The target is a DJ-1/PfpI family protein from Bacillota.

Target sequence: MKPEEYDGLILPGGRAPEYIRLNEHVPRIVGHFFEANKPIGAICHAALVFARLKGHLKGRKLTAYTACRPDVESLGASYVTEPLHVDGNLVSAHAWPDLPGFMREFLRRLDDLTRNQ

Starting nanobody (VHH) binder, numbered sequentially along the chain: QVQLQESGGGLVQAGGSLTLSCAVSGLTLRDTVMGWFRQAPGKEREFVAAIFVRSGITYYTDSVKGRFTISRDNAKNTVFLQMNSLKPEDTAVYYCAAVKMRPIPDTGVYLVKMYWGQGTQVTVSS

A model of the two together, with the target as the first chain:
Amino acid sequence: MKPEEYDGLILPGGRAPEYIRLNEHVPRIVGHFFEANKPIGAICHAALVFARLKGHLKGRKLTAYTACRPDVESLGASYVTEPLHVDGNLVSAHAWPDLPGFMREFLRRLDDLTRNQ
Amino acid sequence: QVQLQESGGGLVQAGGSLTLSCAVSGLTLRDTVMGWFRQAPGKEREFVAAIFVRSGITYYTDSVKGRFTISRDNAKNTVFLQMNSLKPEDTAVYYCAAVKMRPIPDTGVYLVKMYWGQGTQVTVSS
Repeated sequence: MKPEEYDGLILPGGRAPEYIRLNEHVPRIVGHFFEANKPIGAICHAALVFARLKGHLKGRKLTAYTACRPDVESLGASYVTEPLHVDGNLVSAHAWPDLPGFMREFLRRLDDLTRNQ
Repeated sequence: QVQLQESGGGLVQAGGSLTLSCAVSGLTLRDTVMGWFRQAPGKEREFVAAIFVRSGITYYTDSVKGRFTISRDNAKNTVFLQMNSLKPEDTAVYYCAAVKMRPIPDTGVYLVKMYWGQGTQVTVSS
């Protein structure tokens, strides 16, 4: 798996059993996008995926599904109560009603990255 | 490999209509998010509309809601932007974009790759 060949990362949340089962490569792969400052989109329950990446979230701001606030805070991040938040390369949203804004902001970050590459 | 080719741009009077097309090769639309962006003179490129091709769910920037419609024809591997009630401020180069999403098995993670077309000019006169 060569994450450097990709422009961004989306964690859409949703189907918990499939999204909670993390393979051994996920921390390294997701870490690349934080380290490279590439667009990362996180919606709904996506914060559960970050549990294995707490070093990358320390001091960051994001929103998530409201029930995931303790998970966000356990990462050393600040939970934002707004339905959509942009923290540099990290675009986060509460849930499905926020998909239009989420996609708009994520696509903007992809546009910015790929404009000159 | 992957190519996006826009067409259908041109000069139109305010209140008129245009249909933009984006023909895609090297990539099957089914598992993509397709979008339109535009760049007016002296401005940053901005998002206009997107469609999750599989589900048909669409998204629009506020300034075009009710006037523009994004759609697709999977058999022709083509995406469209129907633009009605055009205004001078819609004048821009319009770019088609494809967002390919690749799942990492047994995770909640998708890798994303972005592809751009070359653009087509739309000019709306008063």

All structures and binding effects described here are computed, not measured.

## Design 1

D106E+V112R: no predicted change in binding. In the binder's CDR3, V112 pairs its backbone with target D7 and G8 and packs against I10, F106 and L110. R112 instead forms a salt bridge with target E5, and the pose shifts, while position 106 stays peripheral. New contacts may offset those lost. The starting binder remains the parent sequence.

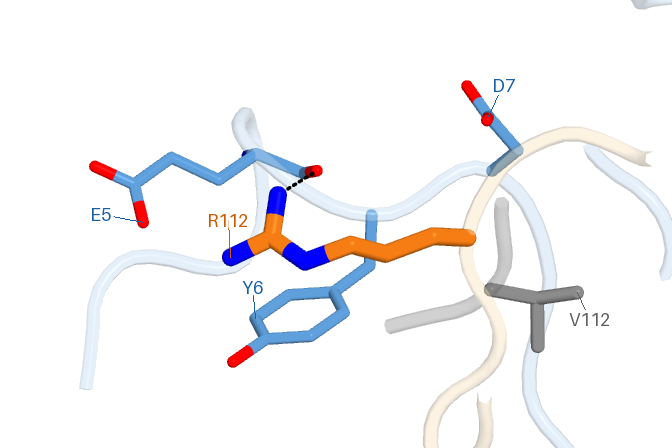
V112R near target E5, Y6 and D7, with the old binder overlaid on the new pose (old side chain gray, new orange, target residues blue). These views use one predicted model apiece and draw its polar contacts as dashes; the text follows the consensus of the predictions, so the two can differ.

## Design 2

Taken on its own, G108L is predicted to be binding-neutral. The CDR3 glycine only grazes the target, whereas leucine reaches target I20. Binder T107 loses target V26, possibly cancelling the gain.

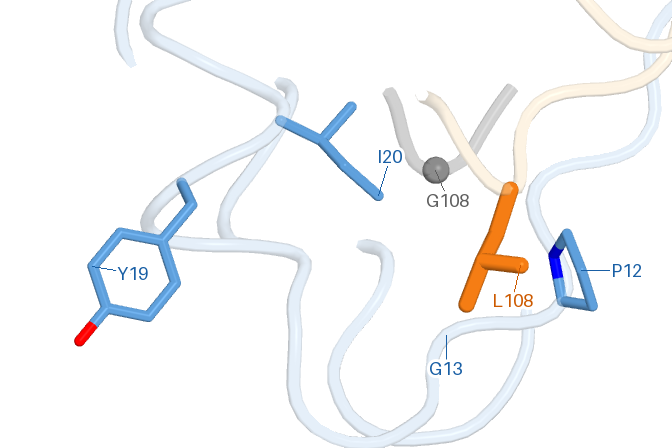
G108L near target P12, G13, Y19 and I20.

## Design 3

With D106S+L111D introduced, the predicted affinity falls sharply. In CDR3, L111 packs against target M1, Y6 and F33; aspartate keeps only Y6. Binder S106 adds a backbone hydrogen bond to target N23. Placing a charge in a hydrophobic patch is the likely cost, although the mutations are not tested separately.

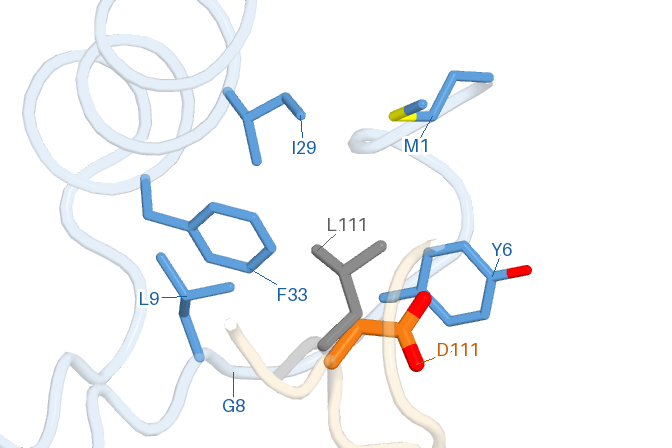
L111D among target residues including M1, Y6 and F33.

## Design 4

D106G: no change in modelled binding. The aspartate only brushes target E18, R21 and L22, and glycine makes no lasting contact, suggesting that this side chain contributes little.

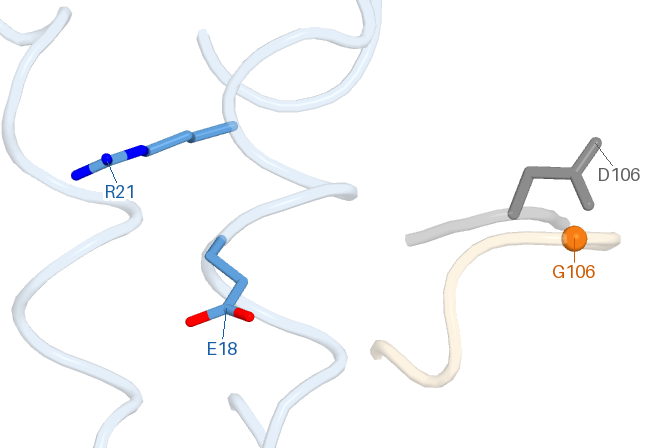
D106G near target E18 and R21.

## Design 5

Taken as a pair, D106G+V109T appears binding-neutral in the predictions. In CDR3, V109 touches target L9 and L11, while the similarly sized but more polar threonine retains only L11. Binder position 106 remains marginal.

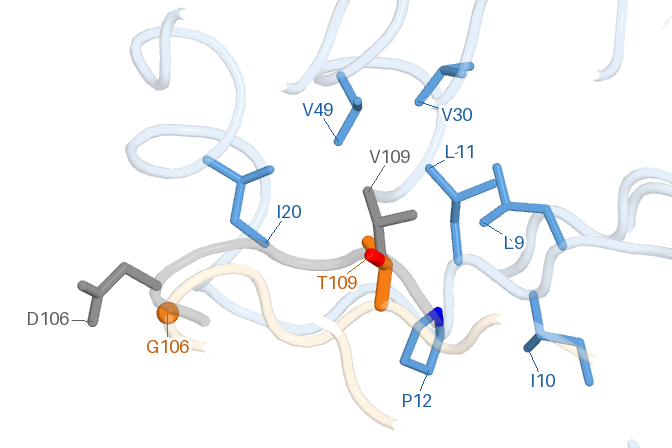
D106G+V109T with target residues including L9, L11 and I20.

## Design 6

With M114K introduced, the computed affinity falls. This CDR3 position keeps its backbone hydrogen bond to target D7, and lysine adds a bond to the backbone of target L110. However, both it and binder F47 lose target L107. Although binder V99 picks up that leucine, the nonpolar methionine probably suits this helix surface better.

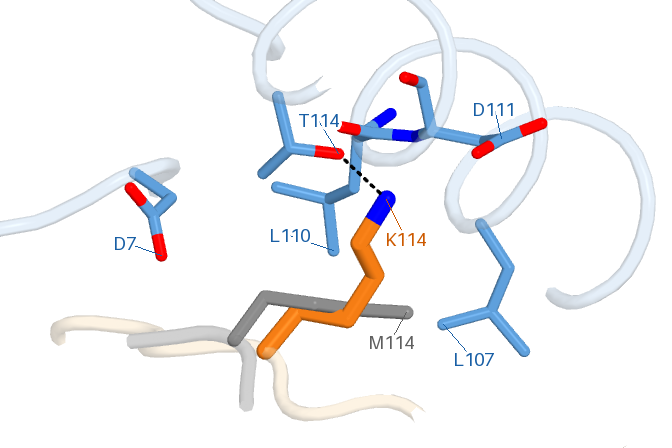
M114K with target D7, L107, L110, D111 and T114.

## Design 7

Y110S+V112I: no expected change in binding. Both CDR3 positions keep their backbone hydrogen bonds. Serine gives up the ring's contact with target P12, while isoleucine adds target L9 to valine's hydrophobic contacts. The two effects may be small or may cancel.

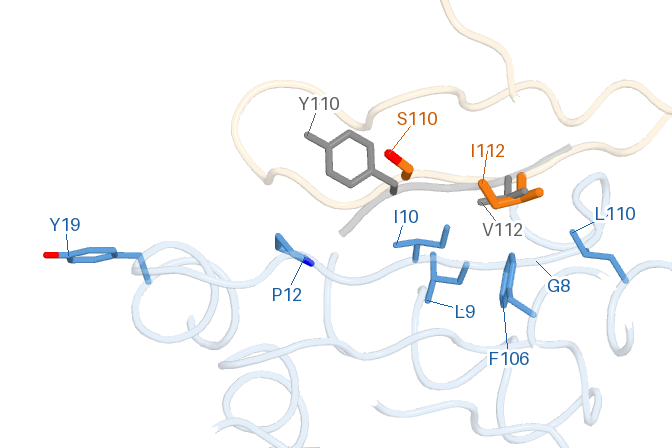
Y110S+V112I with target residues including L9, I10, P12 and F106.

## Design 8

Taken together, F52Y+P105R is predicted to be binding-neutral. Either aromatic ring at CDR2 position 52 rests against target M103, and neither proline nor arginine at CDR3 position 105 engages the target consistently.

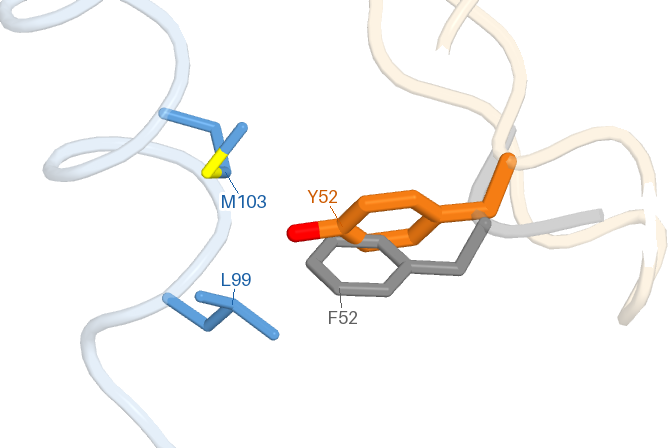
F52Y beside target L99 and M103.

## Design 9

With P105R+D106Y introduced, the modelled affinity holds steady. Neither new side chain settles on the target, which may explain why this part of CDR3 accepts such different sizes and charges.

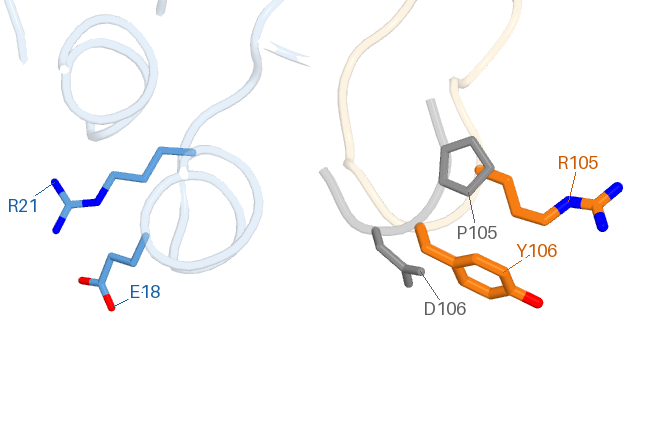
P105R+D106Y with target E18 and R21.

## Design 10

F52I+V109M: a better predicted binder. I52 loses the phenylalanine's contact with target M103. M109 keeps target L11 and exchanges L9 for the helix residues V26 and V30. The longer, flexible methionine plausibly fills this hydrophobic space better, but neither mutation is isolated. Both are carried forward as the new parent sequence.

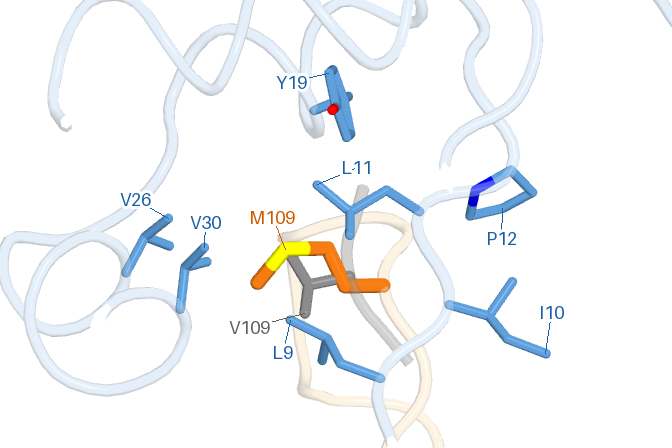
V109M among target residues including L9, L11, V26 and V30.

## Design 11

Taken on its own, Y110L appears neutral for computed binding. Leucine loses target P12 but preserves the backbone hydrogen bond with target I10, as serine does. The main chain seems to matter more here than the ring.

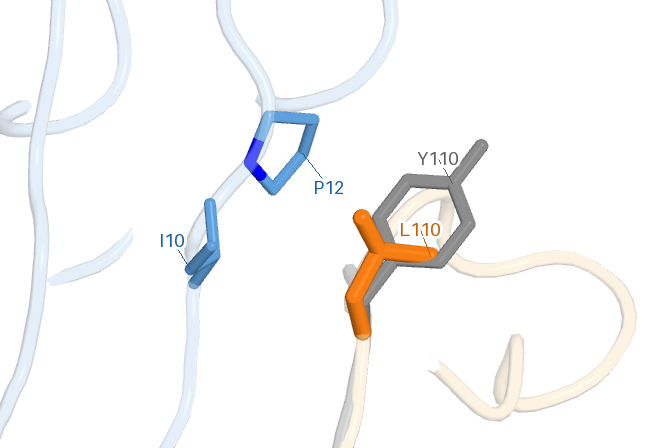
Y110L beside target I10 and P12.

## Design 12

With V99A+R102L introduced, the predicted affinity is essentially unchanged. In CDR3, the shorter A99 no longer reaches target L110, and L102 packs against target Y6 without arginine's hydrogen bond. Both lost interactions appear dispensable.

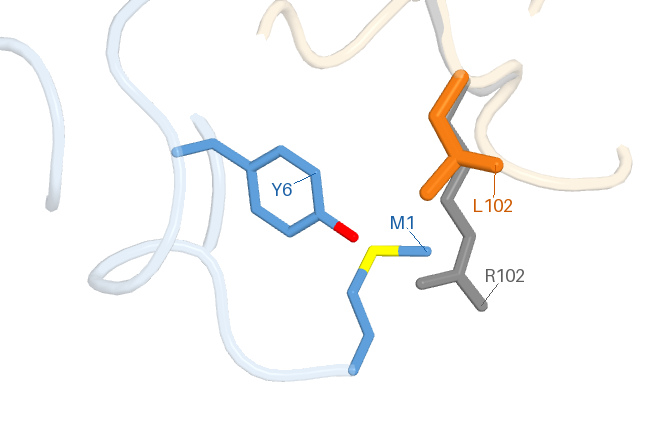
R102L beside target M1 and Y6.

## Design 13

R102H: no change in computed binding. Histidine also lies against target Y6 without the hydrogen bond, supporting the inference that this bond adds little.

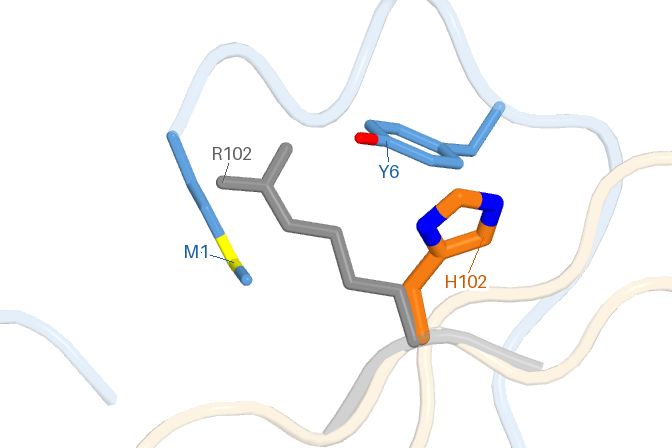
R102H beside target M1 and Y6.

## Design 14

Taken on its own, V112K is predicted to disfavor binding. Lysine touches target E5, abandoning the backbone pairing with target D7 and G8 and the packing against I10, F106 and L110. The pose shifts, as with arginine, suggesting that long, charged side chains fit the original site poorly. The contacts do not clearly explain why the arginine-containing design escapes a penalty.

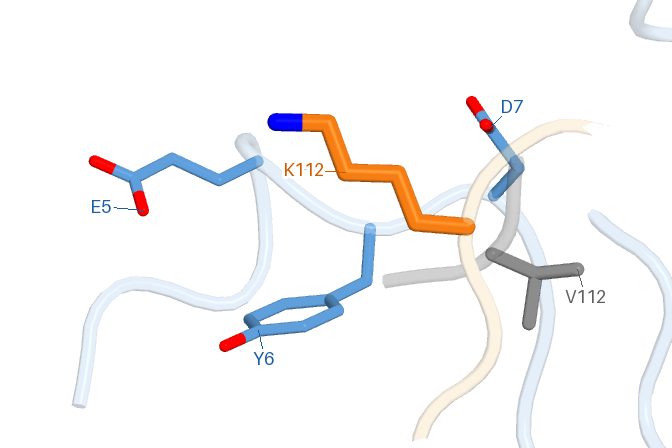
V112K near target E5, Y6 and D7, with the old binder overlaid on the new pose.

## Design 15

With T107I+G108A introduced, the expected affinity holds steady. In CDR3, I107 keeps threonine's contact with target V26 and adds I20 and N23, while binder A108 also reaches I20. The extra packing brings no evident benefit, and the parent sequence is retained.

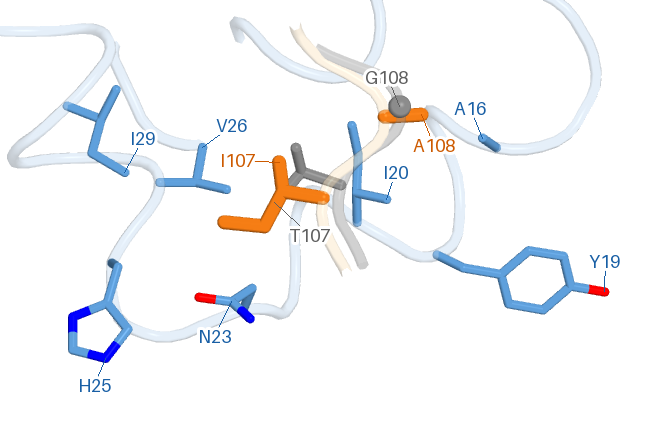
T107I+G108A with target residues including I20, N23 and V26.

## Design 16

T107D+L111I: no predicted change in binding. D107 loses target V26 and finds no stable replacement. I111 preserves leucine's contacts with target M1, Y6 and F33, consistent with this patch accepting either branched hydrophobic residue.

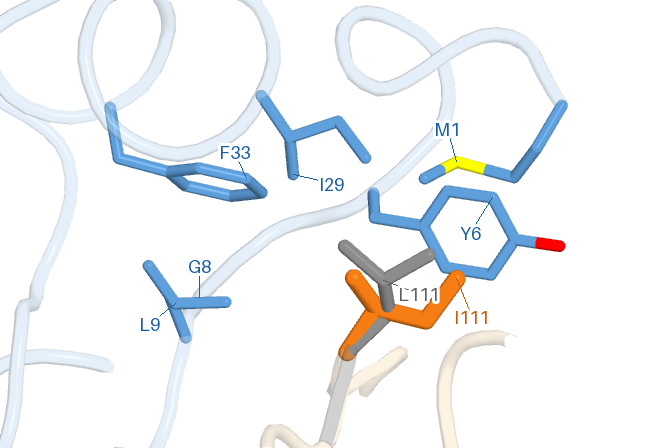
L111I among target residues including M1, Y6 and F33.

## Design 17

Taken together, P105Y+L111N appears to disfavor modelled binding. Where proline only skims target M1, Y105 hydrogen-bonds to its backbone and also packs against target H25 and I29. N111, however, loses target F33, as aspartate does. A polar residue at binder position 111 is again the likely liability, though its effect is not isolated.

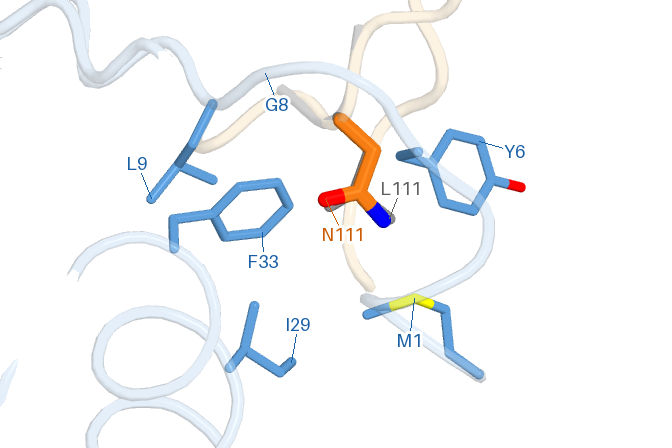
L111N among target residues including M1, Y6 and F33.

## Design 18

With V112T introduced, the predicted affinity rises. Threonine retains the backbone pairing with target D7 and G8 and the packing against I10 and F106. It loses target L110 but adds a hydrogen bond to the G8 backbone. A valine-like shape bearing a hydroxyl probably suits this boundary between nonpolar side chains and polar main chain. The mutation is carried forward.

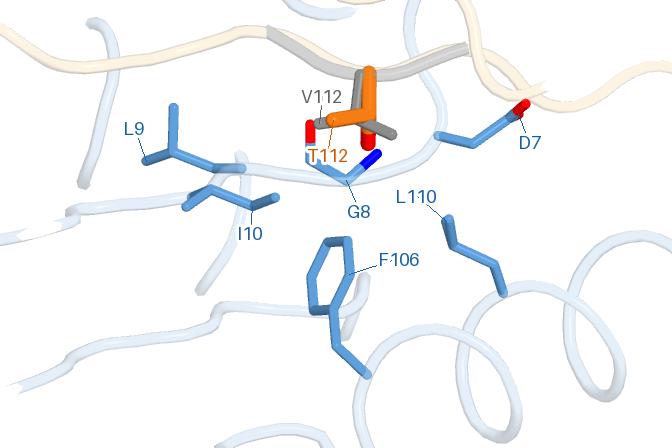
V112T with target residues including D7, G8, I10 and F106.

## Final design and interface preferences

The best design is F52I+V109M+V112T. Its interface is modelled with confidence, and it is predicted to bind far better than the starting nanobody.

Final sequence: QVQLQESGGGLVQAGGSLTLSCAVSGLTLRDTVMGWFRQAPGKEREFVAAIIVRSGITYYTDSVKGRFTISRDNAKNTVFLQMNSLKPEDTAVYYCAAVKMRPIPDTGMYLTKMYWGQGTQVTVSS

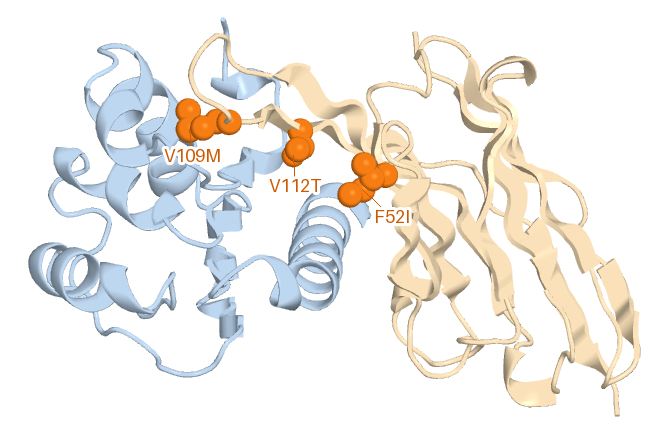
The final complex, with the target pale blue, the binder pale orange and the F52I+V109M+V112T side chains as orange spheres.

The predictions favor a CDR3 whose backbone, at positions 110, 112 and 114, hydrogen-bonds along the target strand from D7 to I10, with binder K113 forming a salt bridge to D7. Binder F37, F47, Y59 and W116 cover the target's helical surface from L99 to T114, and binder R45 pairs with target D111. None of these supporting residues is varied.

Among the binder's side chains, the predictions favor a long hydrophobic residue at 109 that reaches target V26 and V30, although methionine is tested only alongside F52I. They also favor leucine or isoleucine at 111 against target F33, a compact β-branched residue at 112, preferably threonine, and methionine over lysine at 114. Positions 99, 102, 105 to 108 and 110 tolerate substitutions without evident gain. The predictions argue against polar or charged residues at 111, and against long, positively charged residues at 112, which accompany a shifted pose and, for lysine, weaker computed binding.